The target was the bacterial ribosome hibernation promoting factor.

Target sequence: MNIAITFRQMDATEAVKGYATDKITKLQKFLRQPMQTQVTVSCQNREHTVEVDLHSGTQRFHAHEASDDMYASIDKVVDKLERQIRAHKDNKKGAERASERLLTPTEDD

Starting nanobody, numbered sequentially along the chain: QVQLQESGGGVVGPGGSLRLACAFSGRTDSIIAVAWFRQTPGEERDFVAAIMWSDGGTSYGDFVEGRFTITRDNAKNTVNLQMNFLKPEDTADYYCAALGYDGSSSTLSYWGQGTQVTVSS

Co-folded model of the target and the binder:
Amino acid sequence: MNIAITFRQMDATEAVKGYATDKITKLQKFLRQPMQTQVTVSCQNREHTVEVDLHSGTQRFHAHEASDDMYASIDKVVDKLERQIRAHKDNKKGAERASERLLTPTEDD
Amino acid sequence: QVQLQESGGGVVGPGGSLRLACAFSGRTDSIIAVAWFRQTPGEERDFVAAIMWSDGGTSYGDFVEGRFTITRDNAKNTVNLQMNFLKPEDTADYYCAALGYDGSSSTLSYWGQGTQVTVSS
Repeated sequence: MNIAITFRQMDATEAVKGYATDKITKLQKFLRQPMQTQVTVSCQNREHTVEVDLHSGTQRFHAHEASDDMYASIDKVVDKLERQIRAHKDNKKGAERASERLLTPTEDD
Repeated sequence: QVQLQESGGGVVGPGGSLRLACAFSGRTDSIIAVAWFRQTPGEERDFVAAIMWSDGGTSYGDFVEGRFTITRDNAKNTVNLQMNFLKPEDTADYYCAALGYDGSSSTLSYWGQGTQVTVSS
């Protein structure tokens, strides 16, 4: 599991880096394979934007959020990713049930 | 750079217990979290458990079902995985991984060499 954080149009801060790293690392419990994450953090005209690309095995998730508070933007983007991961997990359970009847096990993403 | 060494693997019967340890050396002050993963031949590594440095928070993979406990010993620079009620399905190579800063705004996972756990009747 790896997290790369890029700061654009703002100076890097240890507080933001630590907060984002901690919240994103906690998503690993919803993911079976080690996650790899790209985070872009920016601030322009008092708008704090966070964009995340997250990979785990063959699964890919993407989210972005913006607000007037960087920590709120991080919270929102992590919540959005968690919802996507949980929704994919539910769909995978349904697909696995159906594929046990009909599909070959070699179909990969 | 962080170096990791696993220990405590072995052979046990179903329902048995093992305690794995992951010892760290090198730049241990850069560690953010430690996790255990497991792997069977020909498969990808599966998440087992993690512990966060920031708040001591723990998390577990769904298949653990309350049977394993991850703990941190700061004085010894170790993380332990207590595994109880072991099943044949728990047979795997167990790897510890440390998430740590690489001296930039990025983090890297550092992996141990693994320790084999075999649960057989």

All structures and binding effects here were computational predictions, not experimental measurements.

The M52R, L99V, S104Y candidate was dropped, as it was predicted to bind far worse than the starting design. In the parent, CDR2 residue M52 rested against target helix residues D22, T25 and K26. In CDR3, L99 touched target M1 and T25, and the backbone of S104 hydrogen-bonded to target K17. The candidate could not be placed reliably, so contacts could not explain the loss.

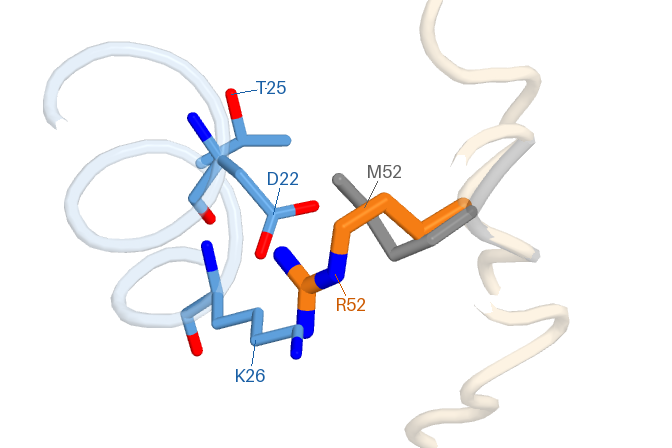
M52R near target D22, T25 and K26, with the candidate laid onto the parent's pose (old side chain gray, new one orange, target residues blue). Dashes in these pictures mark polar contacts in a single prediction; a bond that most other predictions lack is treated as absent in the text.

With A35V, S59D and S109V, the complex was predicted to form less readily. V35 in CDR1 reached target M1, and D59 in CDR2 added a salt bridge to target K29. However, valine lacks the hydroxyl of S109, and this CDR3 position lost its hydrogen bonds to target M1 and N2. Binder M52 also left target D22. These losses may have outweighed the gains.

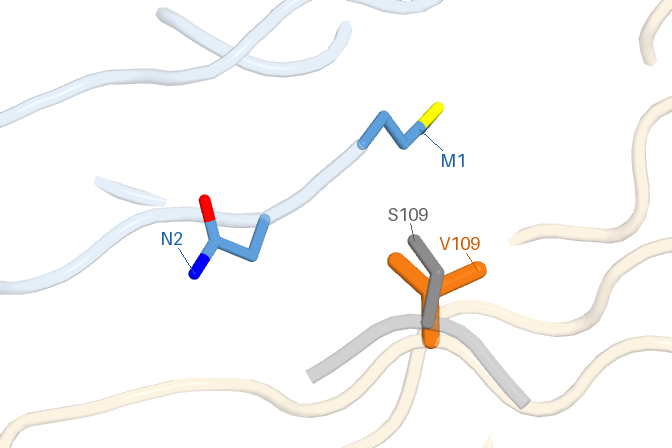
S109V beside target M1 and N2.

Predicted binding after D55S, D102R and S106G was much weaker. Removing the charge at CDR2 position 55 ended a salt bridge with target K26, while G106 in CDR3 gave up contact with target A4. Position 102 made no lasting contact before or after. Hydrogen bonds from binder S54 to target D22 and from binder S105 to the target I5 backbone also vanished, suggesting that both loops had loosened.

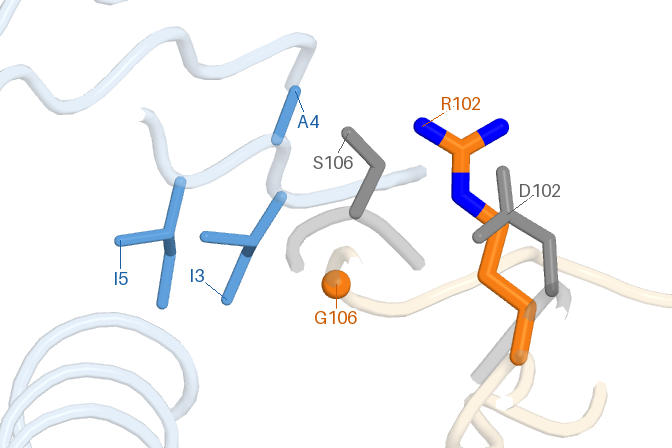
S106G and D102R, with target I3, A4 and I5.

Given I32F, D55S and L108R, modelled binding dropped sharply. In the parent, I32 in CDR1 lay against target T21, and L108 in CDR3 only grazed target M1 and N2. No dependable pose emerged. Removing the acid that paired with target K26 was again a plausible contributor, though it was not tested alone.

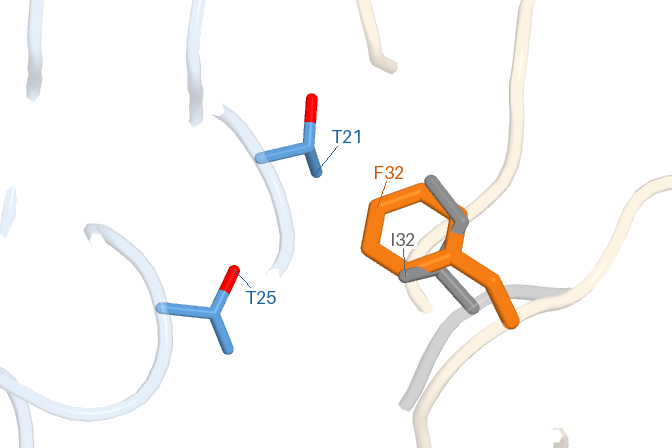
I32F near target T21 and T25.

Carrying S59D, S105N and T107G, the complex appeared more stable in the prediction, and this candidate became the parent. D59 added a salt bridge to target K29. In CDR3, N105 paired backbone to backbone with target I5 and lay against I5, F7 and K17. G107 lost threonine's side-chain hydrogen bond but kept the backbone pairing with target I3, so the loop ran along the target's strand much as in a β-sheet. Binder Y101 also gained a hydrogen bond to target T21. Since S59D had appeared in a losing candidate too, its bridge was evidently no guarantee of improvement.

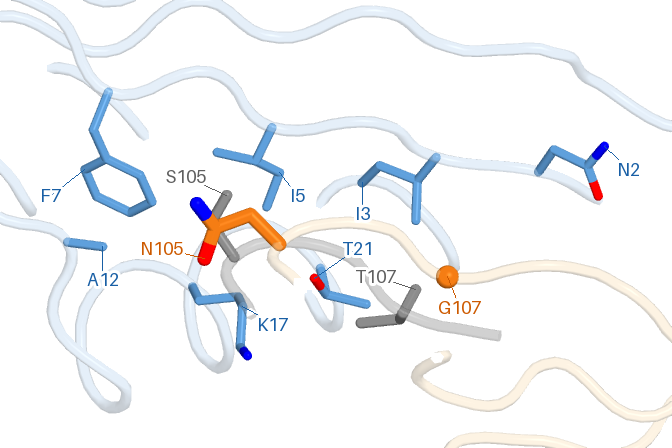
S105N and T107G among target residues including I3, I5, F7 and K17.

The S104N, L108H, S109D candidate was set aside, with far worse predicted binding. All three mutations lay in CDR3. N104 lost the backbone hydrogen bond to target K17, and H108 remained marginal. D109 still bonded to the target M1 backbone but no longer to N2. Binder Y101 also let go of target K17 and T21, so the loop's hold on the helix seemed to have weakened.

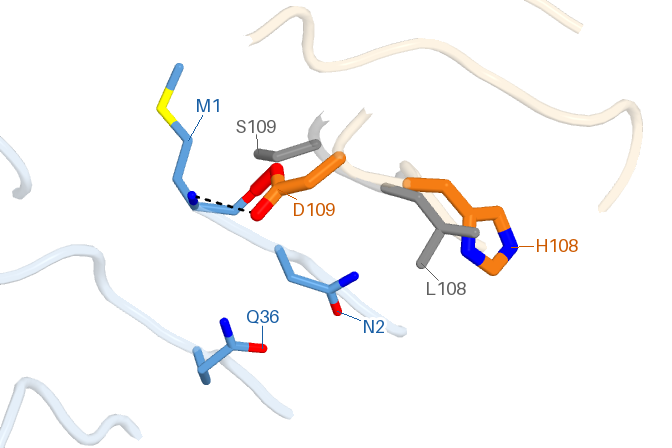
S109D and L108H, with target M1, N2 and Q36.

With S54K, N105V and S106M, the complex was expected to form far less readily. Binder S54 had hydrogen-bonded to target D22, N105 had paired with target I5, and S106 had only brushed the same strand. Lysine might seem a natural partner for D22, but it is much longer than serine and would also sit near target K26. Without a trustworthy pose, the cause remained open.

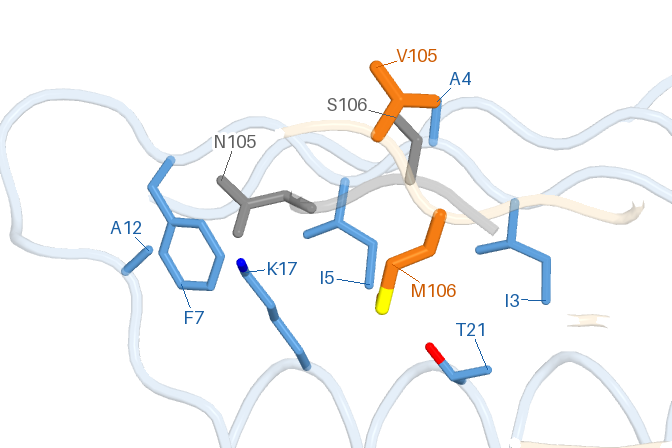
N105V and S106M near target I3, A4, I5 and F7.

Computed binding after Y101R, S104V and S109H was much weaker. These mutations replaced CDR3 residues that held target K17 and T21 on the helix and M1 and N2 at the chain's start. Arginine beside target K17 could have been repelled, but the model settled on no clear pose to support this.

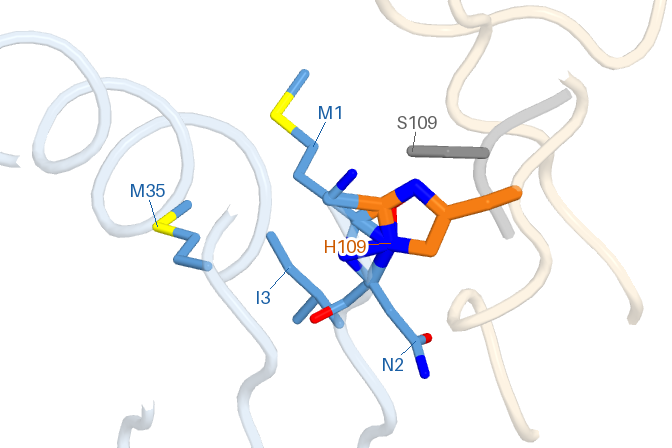
S109H near target M1, N2 and I3.

Given Y101Q, S106N and G107K, predicted binding fell steeply. Glutamine removed the ring that had rested on target K17, and lysine put a long, charged side chain where the binder backbone paired with target I3. Either could have disturbed CDR3, although the pose was too uncertain to tell.

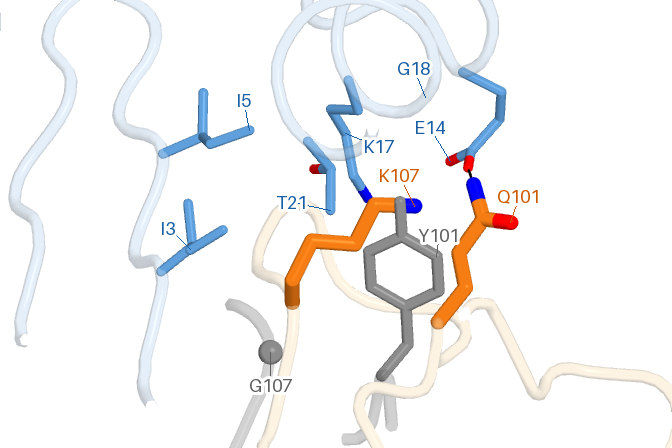
G107K and Y101Q, with target I3, I5, K17 and T21.

Carrying I32F, D59Y and Y101G, the modelled complex appeared far less stable than the parent's. F32 still touched target T21. Y59 lay against target K26 and K29 but, being uncharged, could not keep the salt bridge. G101 had no side chain to hold target K17 or T21, and binder N105 lost side-chain contact with target I5 and K17. Losing both the charge pair and the ring probably mattered.

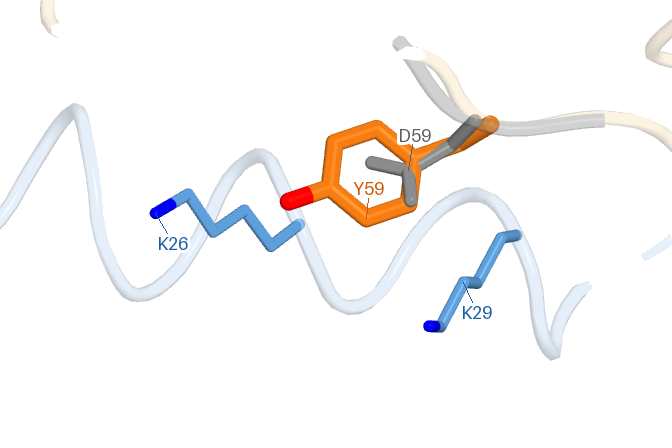
D59Y beside target K26 and K29.

The I32V, L99N, Y101H candidate was a keeper: it was predicted to bind better and became the parent. The smaller V32 touched target D22 as well as T21. N99 put an amide in place of a hydrocarbon and hydrogen-bonded to target T25 and the M1 backbone. H101 kept a ring against target K17, reached G18, and hydrogen-bonded to E14 instead of T21. The backbone of binder G103 also bonded to target K17, although binder N105 lost its packing. The new polar contacts plausibly drove the gain, but no mutation was isolated.

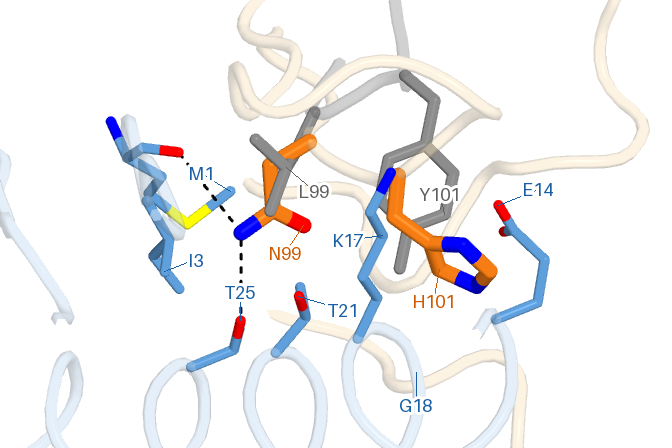
Y101H and L99N, with target M1, E14, K17, G18 and T25.

With N99Q, D102E and L108I, the complex was predicted to form much less readily. Q99, just one methylene longer, lost the hydrogen bonds to target M1 and T25 and rested on I3 instead. E102 lost a backbone hydrogen bond to target K17, as did binder S104, while I108 stayed peripheral. Even conservative mutations apparently upset the fit of CDR3.

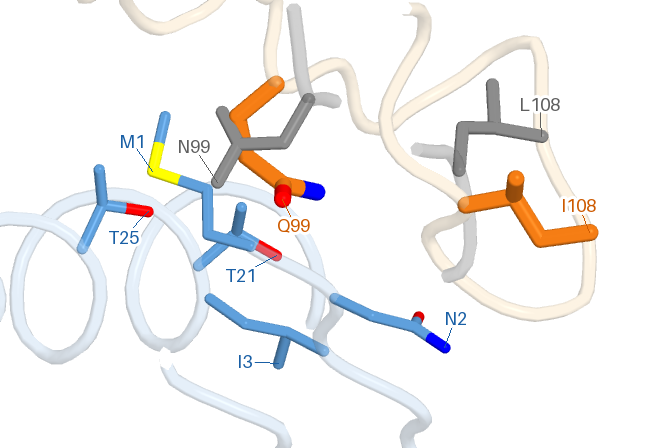
N99Q and L108I near target M1, N2, I3 and T25.

Predicted binding after A97G, N105E and S109A was weaker. Contacts at the two ends of CDR3 changed little: position 97 still skimmed target M1, and position 109 still touched target N2. E105, however, lost the backbone pairing with target I5. This was the likeliest cause, and it suggested that a side chain can influence bonds made by its backbone.

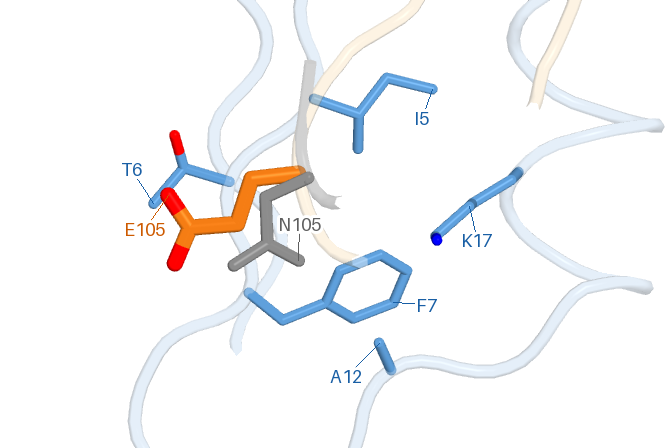
N105E near target I5, T6, F7 and K17.

Given V32R, N105L and L108F, modelled binding declined. R32 gained a salt bridge to target D22, but L105 no longer paired with target I5, and F108 found no stable contact. Binder D55 also lost its bridge to target K26, and binder N99 its bond to the target M1 backbone. The new charge pair apparently could not compensate.

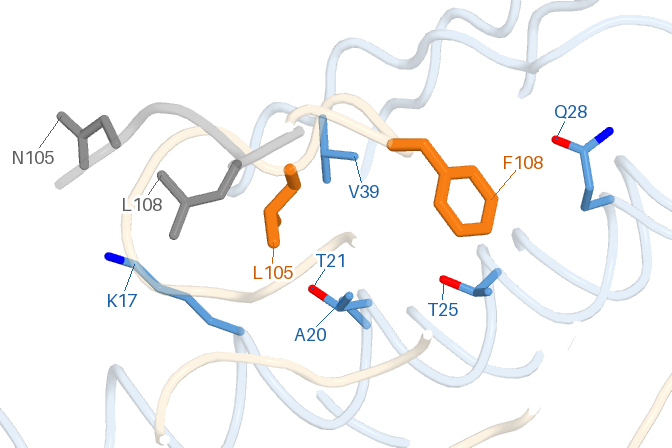
N105L and L108F with target residues including K17, T21 and T25, the parent laid onto the new pose.

Carrying G100Y, G103D and S109T, the complex appeared much less stable in the model. Both glycines lay in CDR3. Y100 made no lasting target contact, and D103 lost the backbone bond to target K17 despite its complementary charge. T109 gained hydrogen bonds to target M1 and N2, while binder N99 lost its bond to M1. The glycines may have allowed a loop shape that larger residues did not.

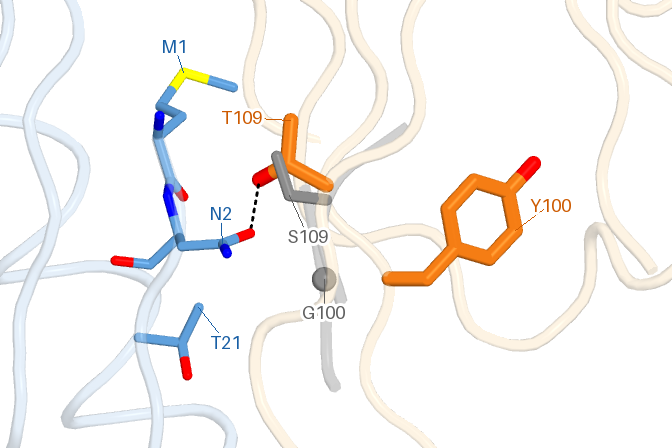
S109T and G100Y, with target M1, N2 and T21.

The A35V, D59Y, S109M candidate was dropped for worse predicted binding. V35 touched target M1 as alanine had, and M109 lay against target M1 and N2. Y59 again traded the salt bridge to target K29 for nonionic contact. Binder F37 and N99 lost contacts with target M1, possibly through crowding, and framework D46 lost its hydrogen bond to target Q33.

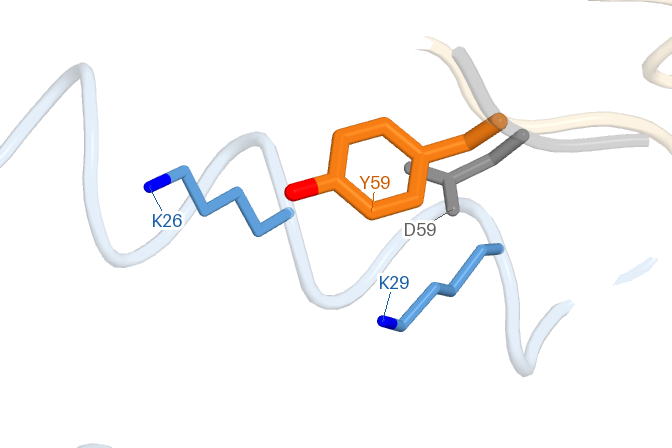
D59Y next to target K26 and K29.

The best design carried S59D, S105N and T107G together with I32V, L99N and Y101H, and was predicted to bind far better than the start, with a confidently modelled interface.

Final sequence: QVQLQESGGGVVGPGGSLRLACAFSGRTDSIVAVAWFRQTPGEERDFVAAIMWSDGGTDYGDFVEGRFTITRDNAKNTVNLQMNFLKPEDTADYYCAANGHDGSNSGLSYWGQGTQVTVSS

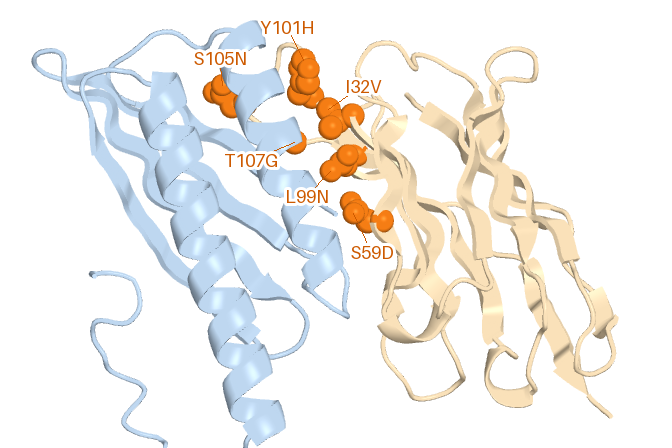
The final complex, with the target pale blue, the binder pale orange and side chains that differ from the start as orange spheres.

Overall, the predictions favored a binder that held both the target's helix and its N-terminal strand. On the helix, they favored acids at binder positions 55 and 59 for target K26 and K29, with S54 bonding to target D22 and compact V32 and flexible M52 packed alongside. In CDR3, they favored a short amide at 99 for target M1 and T25, a polar ring at 101 for target E14 and K17, and the backbone of 102–104 around K17. Binder N105 and G107 paired with target I5 and I3.

The framework, never mutated, supplied the rest: aromatic F37, F47 and W111 covered the region around target Q28, K29 and P34, while acidic D46 and D62 paired with target R32 and K89.

Because mutations always came in groups, these preferences were inferences. The predictions argued against removing the CDR2 acids, losing the ring at 101, lengthening residue 99, enlarging the CDR3 glycines, or gaining a local contact at the expense of the backbone bonds to the target's strand.